Substitutions in a minibinder against an RNase H type-1 domain-containing protein

The starting design was an 80-residue minibinder whose first two helices and connecting loop lay against helices and loops of the target, an RNase H type-1 domain-containing protein. All structures and binding effects were computed, not measured, and may be mistaken.

Target sequence: MKKKYTTSVKKIIIYTDGGARGNPGPAGIGAVIKEGRKTIKEVSAYIGEATNNFAEYEALIRAFEEAHKLFGDKLKKMAVEVRMDSELIVRQMQGAYKVKDKNLKEQFARVGQLVGALQNISFVHIPREENAHADLLVNTAIDKGGK

Starting binder: DDKILNLLRFMLKEIENNLISADLMVVILEIIEKAKSKFSKEEIEILKEIFKLIREKFPDDPEYKKLEELIKKLKKIMNQ

Backbone model:
Amino acid sequence: MKKKYTTSVKKIIIYTDGGARGNPGPAGIGAVIKEGRKTIKEVSAYIGEATNNFAEYEALIRAFEEAHKLFGDKLKKMAVEVRMDSELIVRQMQGAYKVKDKNLKEQFARVGQLVGALQNISFVHIPREENAHADLLVNTAIDKGGK
Amino acid sequence: DDKILNLLRFMLKEIENNLISADLMVVILEIIEKAKSKFSKEEIEILKEIFKLIREKFPDDPEYKKLEELIKKLKKIMNQ
Repeated sequence: MKKKYTTSVKKIIIYTDGGARGNPGPAGIGAVIKEGRKTIKEVSAYIGEATNNFAEYEALIRAFEEAHKLFGDKLKKMAVEVRMDSELIVRQMQGAYKVKDKNLKEQFARVGQLVGALQNISFVHIPREENAHADLLVNTAIDKGGK
Repeated sequence: DDKILNLLRFMLKEIENNLISADLMVVILEIIEKAKSKFSKEEIEILKEIFKLIREKFPDDPEYKKLEELIKKLKKIMNQ
């Protein structure tokens, strides 16, 4: 008996990175939204003085804001995989580590507001060398910031 | 825009999948309590399941007392 096939679920991969020069220090965020091999959107923004972890969460927030702009209501049914080189942030999103800082807890809740309607989302830790594009966007943003 | 409903959906999924800590649940419940004076039918249904799972999964957590205080506040709003 043959299974009835439905249209395959569209998938995107979102690479995010955030960082500061100093902790705290001048900080930036980077994100790359991909569909297959195709880069759909790049995000690069200076965010002023911040800690590394604050910047990592801000990168998530800005990446999801852009994904909502790009895909609207379609995002709800898409497969969304987020890739980050921060093991700490991935573990916090997985509930394995506590988020102690009040500002980070509020950013976590902001991520929840952005992803709560999504049916298929995952967070994956990747090696730093696999996140080079997002890292370049962070450094570009910091180099341009404050000028 | 259904920001609180989406946050409730997020929280429920995170608890069901063991992906959220009690201290983050406290922050989220505080946001919800401060943001709403009345809940929709769907929000009430999600909150009931959240409260059930908190009591099942976190009774020995150091934050449990604070979670129970928030549950009491939220139940008062739910009954309005």

On binder helix 1, N6 contacted target G116, L7 covered target A109, G112 and Q113, and F10 rested on target F108, G112 and V115. Binder K13 hydrogen-bonded to the backbone of target L118. In the loop, binder L19 touched target Q94 and shared a backbone hydrogen bond with target G95. On binder helix 2, D23 met target K98, L24 sat against target V99, K105 and F108, V27 met target K105, and I28 met target F108. Each mutant of the binder was compared with the baseline, the best design up to that point.

(1) With K3L on the binder, predicted affinity decreased relative to the baseline. The helix 1 lysine had only grazed target Q113, yet the mutant could not be placed confidently on the target. So marginal a contact did not explain the loss.

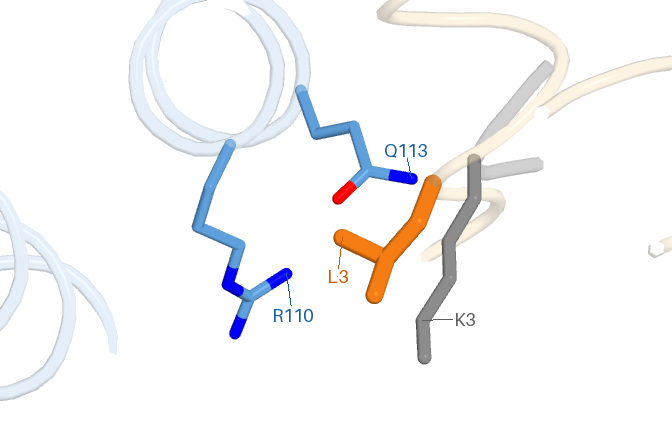
K3L near target R110 and Q113, with the old side chain in gray, the new one in orange and target residues in blue. Throughout, dashed lines are the polar contacts of just the one model drawn; the description keeps to bonds found in a majority of the models.

(2) For V27I, modelled binding got worse. The valine had packed against target K105, and the mutant had no reliable binding pose. The extra methylene may have been difficult to accommodate there.

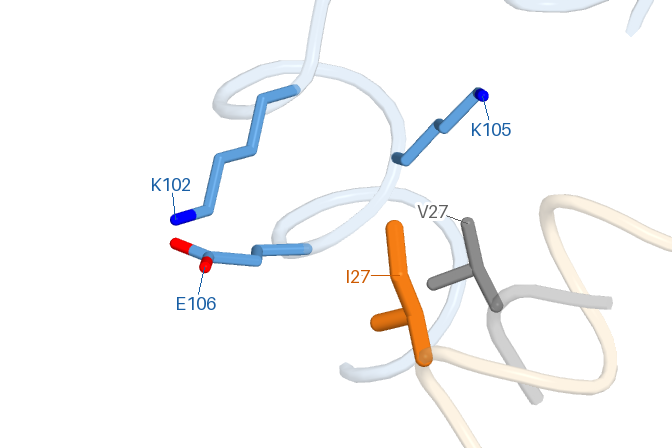
V27I with target K102, K105 and E106.

(3) Compared with the baseline, the binder carrying L24M showed a gain in predicted affinity. Methionine kept leucine's contacts with target V99, K105 and F108, and its flexible, unbranched chain may have fitted their nonpolar surfaces better. The gain came although binder N6 and I28 lost their packing against target G116 and F108, respectively, and binder L19 lost its hydrogen bond to target G95. L24M was carried forward.

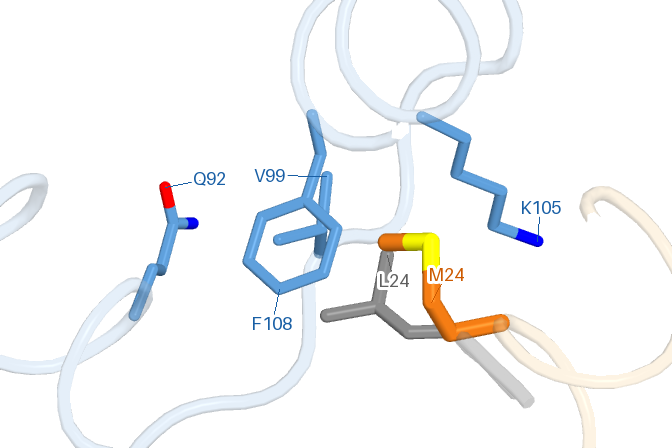
L24M with target Q92, V99, K105 and F108.

(4) With N6Y, predicted affinity fell sharply. In the baseline, the asparagine lay against target Q113, whereas the mutant's placement was uncertain. A large aromatic ring possibly suited this spot less well than a small polar amide.

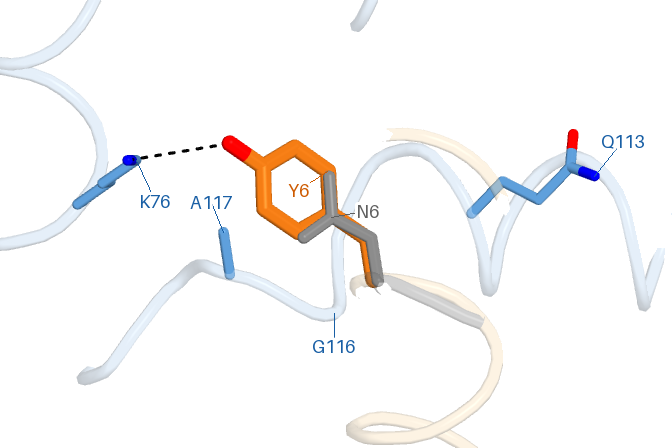
N6Y with target K76, Q113, G116 and A117.

(5) For R9N, F10Y and D23F together, modelled binding got much worse. Binder R9 had skimmed target G116 and A117, binder F10 had covered target F108, G112 and V115, and binder D23 had formed a salt bridge with target K105. No dependable pose emerged. Adding a hydroxyl to a nonpolar contact or removing the salt bridge could each have been costly, but the substitutions' effects could not be separated.

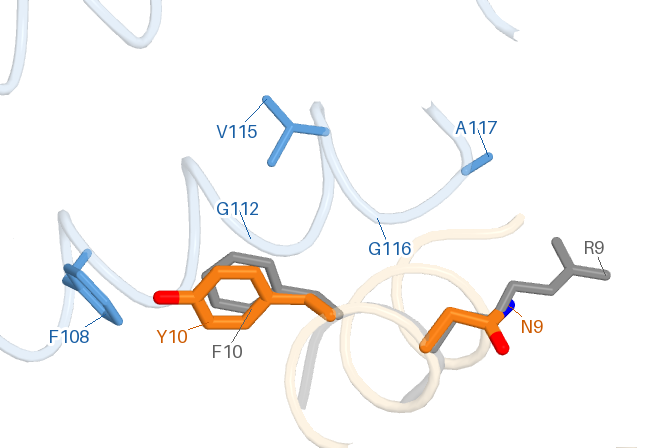
F10Y and R9N, laid onto the earlier design's pose, with target F108, G112, V115, G116 and A117.

(6) Against the baseline, the binder carrying D23M showed a large loss of predicted affinity. Uncharged methionine could not replace the salt bridge to target K105, and the complex was no longer modelled with confidence. This suggested that the negative charge mattered, consistent with the mutant containing D23F.

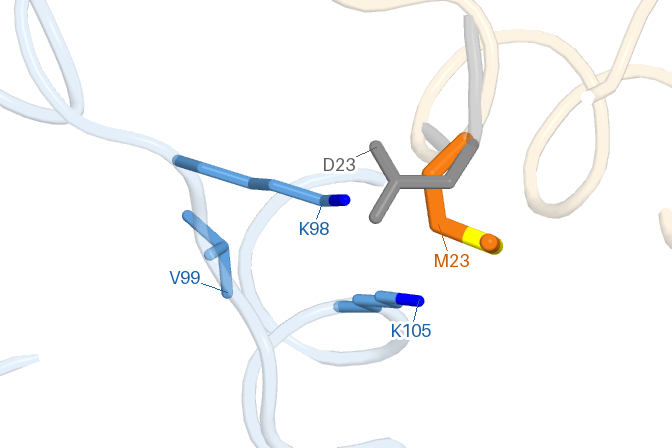
D23M, laid onto the earlier design's pose, with target K98, V99 and K105.

(7) With M24W, computed affinity decreased. Tryptophan still touched target V99, K105 and F108, and binder K13 and L19 gained hydrogen bonds to the backbones of target G116 and G95, respectively. However, binder D23 lost its salt bridge to target K105, and binder K3 approached the similarly charged target R110. The bulky ring may have shifted the interface at the expense of charge pairing.

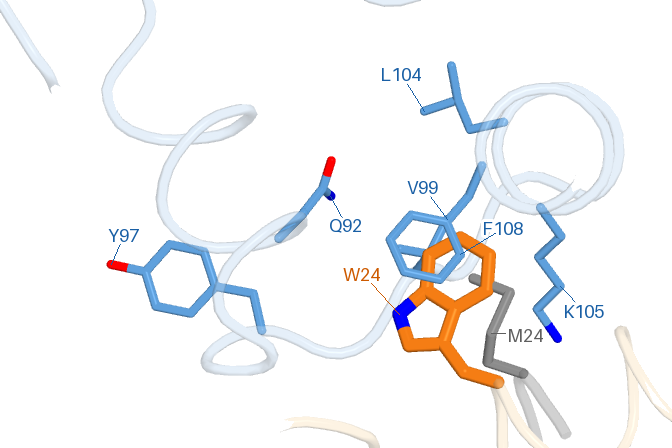
M24W with target Q92, Y97, V99, L104, K105 and F108.

(8) For N6L, predicted binding got much worse. The asparagine's contact with target Q113 gave way to an ill-defined pose. Leucine, close to asparagine in size, fared poorly as tyrosine had, so loss of the amide seemed a likelier cause than bulk alone.

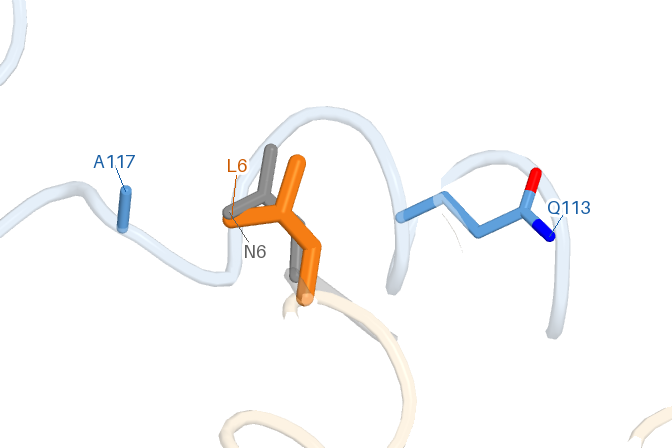
N6L with target Q113 and A117.

(9) Compared with the baseline, the binder carrying S21Q showed a large gain in predicted affinity. The loop serine had scarcely reached target K98, whereas glutamine packed against it, and binder D23 added packing against target K105. The longer polar side chain probably helped seat this region beside the two lysines. S21Q joined L24M in the baseline.

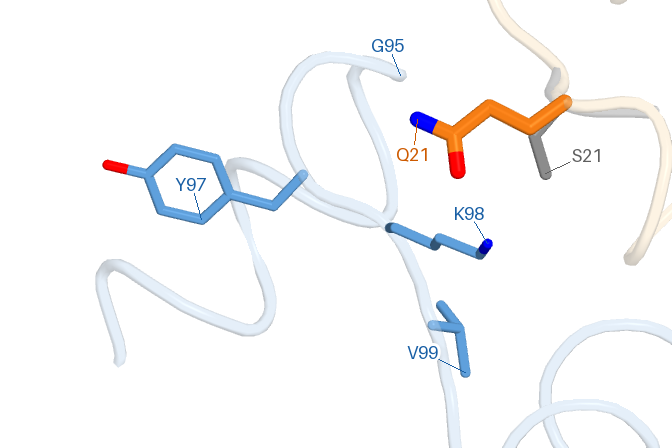
S21Q with target G95, Y97, K98 and V99.

(10) With M24Y, predicted affinity dropped steeply. Tyrosine retained the contacts with target V99, K105 and F108, but binder D23 lost a salt bridge that it made with target K98 in this baseline. As with tryptophan, a rigid ring appeared to disturb the neighboring charge pair.

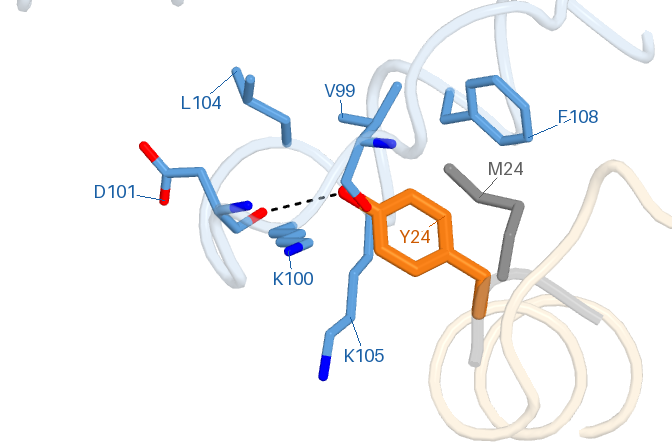
M24Y with target V99, K100, D101, L104, K105 and F108.

(11) For N6Y, L7K and I28M together, modelled binding became far weaker. Binder N6 had contacted target Q113, binder L7 had covered target A109, G112 and Q113, and binder I28 had brushed target A109. The mutant could not be positioned reliably. N6Y alone had been damaging earlier and may have sufficed, leaving the effects of the other substitutions unresolved.

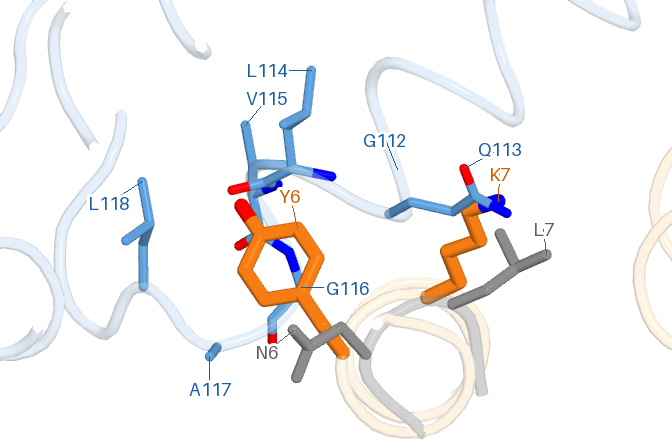
L7K and N6Y, laid onto the earlier design's pose, with target residues G112 through L118.

(12) Against the baseline, the binder carrying K3R, L19K and K38R showed a large gain in predicted affinity. In the binder loop, L19 had contacted target G95, while K19 reached target Q94 as well. Binder position 3 exchanged a glancing contact with target Q113 for a normally unfavorable proximity to the positive target R110, and binder loop position 38 made no lasting contact before or after. The broader contact of K19 was a plausible contributor, but no mutant isolated it. All three substitutions were carried forward.

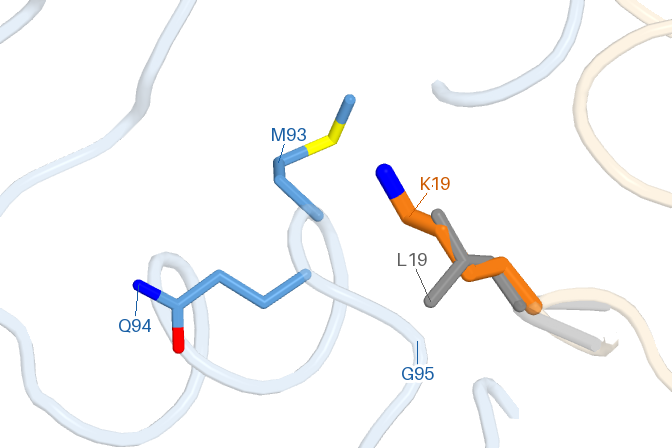
L19K with target M93, Q94 and G95.

(13) With R3Y, F10Y and E14F on helix 1, computed affinity decreased greatly. Binder R3 had been near target R110, binder F10 had lain on target F108, G112 and V115, and binder E14 had just reached target F108. The mutant lacked a trustworthy pose. F10Y again accompanied a large loss, but other substitutions could have been responsible both times.

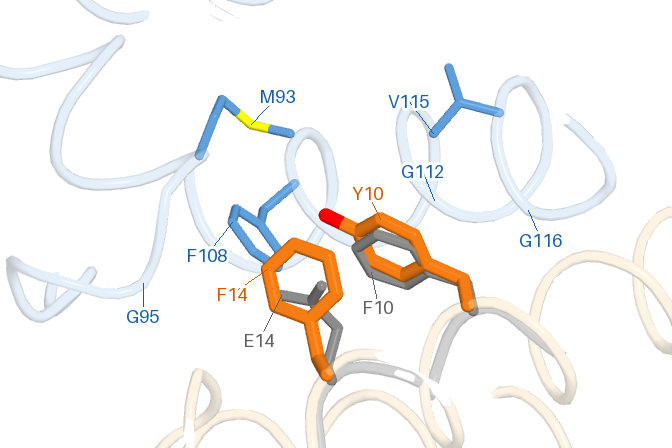
F10Y and E14F with target M93, G95, F108, G112, V115 and G116.

(14) For M24W on the updated baseline, predicted binding got much worse. Tryptophan again kept the contacts with target V99, K105 and F108. Binder D23, however, lost its salt bridge to target K98 and its packing against target K105, and binder K19 came away from target G95. This supported the inference that a ring here compromised neighboring contacts.

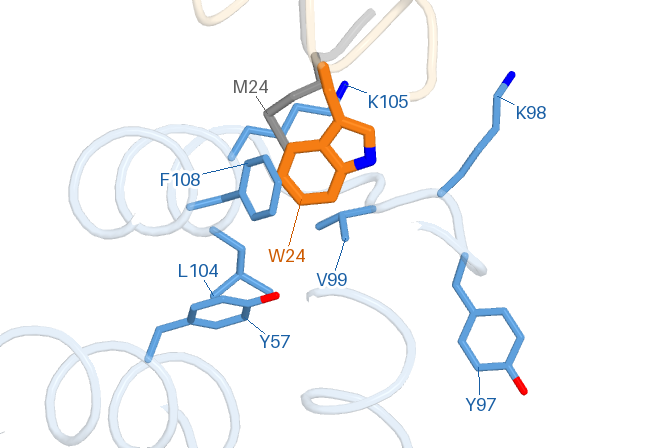
M24W with target Y57, Y97, K98, V99, L104, K105 and F108.

(15) Compared with the baseline, the binder carrying I4Y showed essentially no change in predicted affinity. Both side chains only grazed target Q113, suggesting a peripheral position on helix 1. Binder N6 gained a contact with target G116 without evident benefit, and the substitution was not kept.

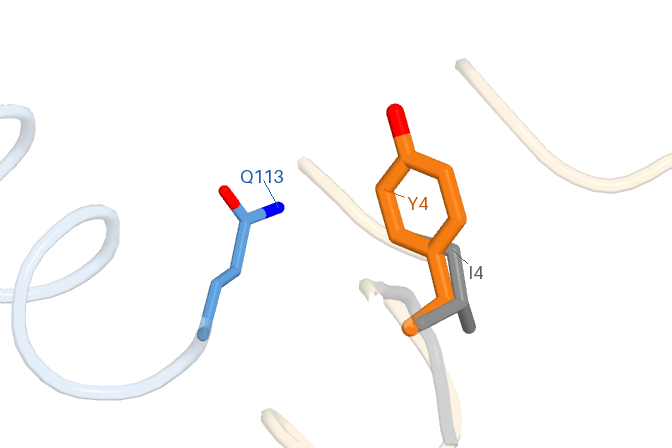
I4Y with target Q113.

(16) With K19R, predicted affinity roughly matched the baseline. Arginine lay against target Q94 and G95 as lysine had, so the two long, positive side chains appeared interchangeable in this loop. Lysine was retained.

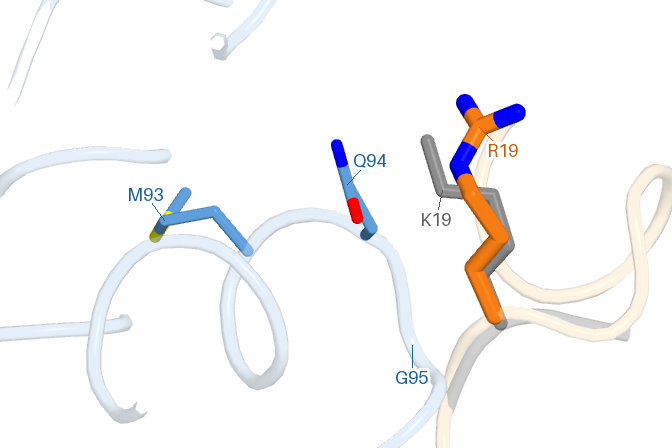
K19R with target M93, Q94 and G95.

The best design overall was mutant 12, carrying K3R, L19K, S21Q, L24M and K38R. It had a confidently modelled interface and was predicted to bind far better than the starting design.

Final binder: DDRILNLLRFMLKEIENNKIQADMMVVILEIIEKAKSRFSKEEIEILKEIFKLIREKFPDDPEYKKLEELIKKLKKIMNQ

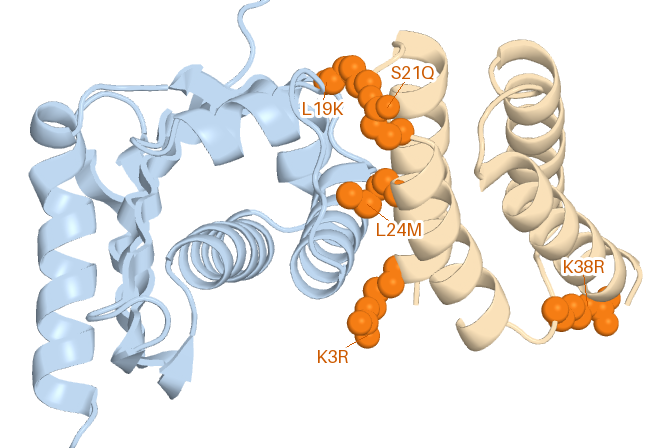
The final complex, with the target in pale blue, the binder in pale orange and side chains that differ from the start as orange spheres.

Overall, the predictions favored a binder that combined nonpolar packing around target F108 and G112 with a negative charge between target K98 and K105. Binder D23 supplied that charge and bridged both lysines. Beside it, flexible methionine was preferred at binder position 24, against target V99, K105 and F108. In the binder loop, glutamine was favored over serine at position 21, and lysine or arginine served about equally at 19, although their advantage over leucine was not isolated. On binder helix 1, the small polar N6 was preferred beside target Q113. Hydrophobic binder L7 and F10 covered the target helix and binder K13 hydrogen-bonded to the target backbone, though none of these was varied alone. In the binder, the predictions argued against aromatic rings at 24, a nonpolar replacement for D23, leucine or tyrosine at 6, isoleucine at 27 and leucine at 3.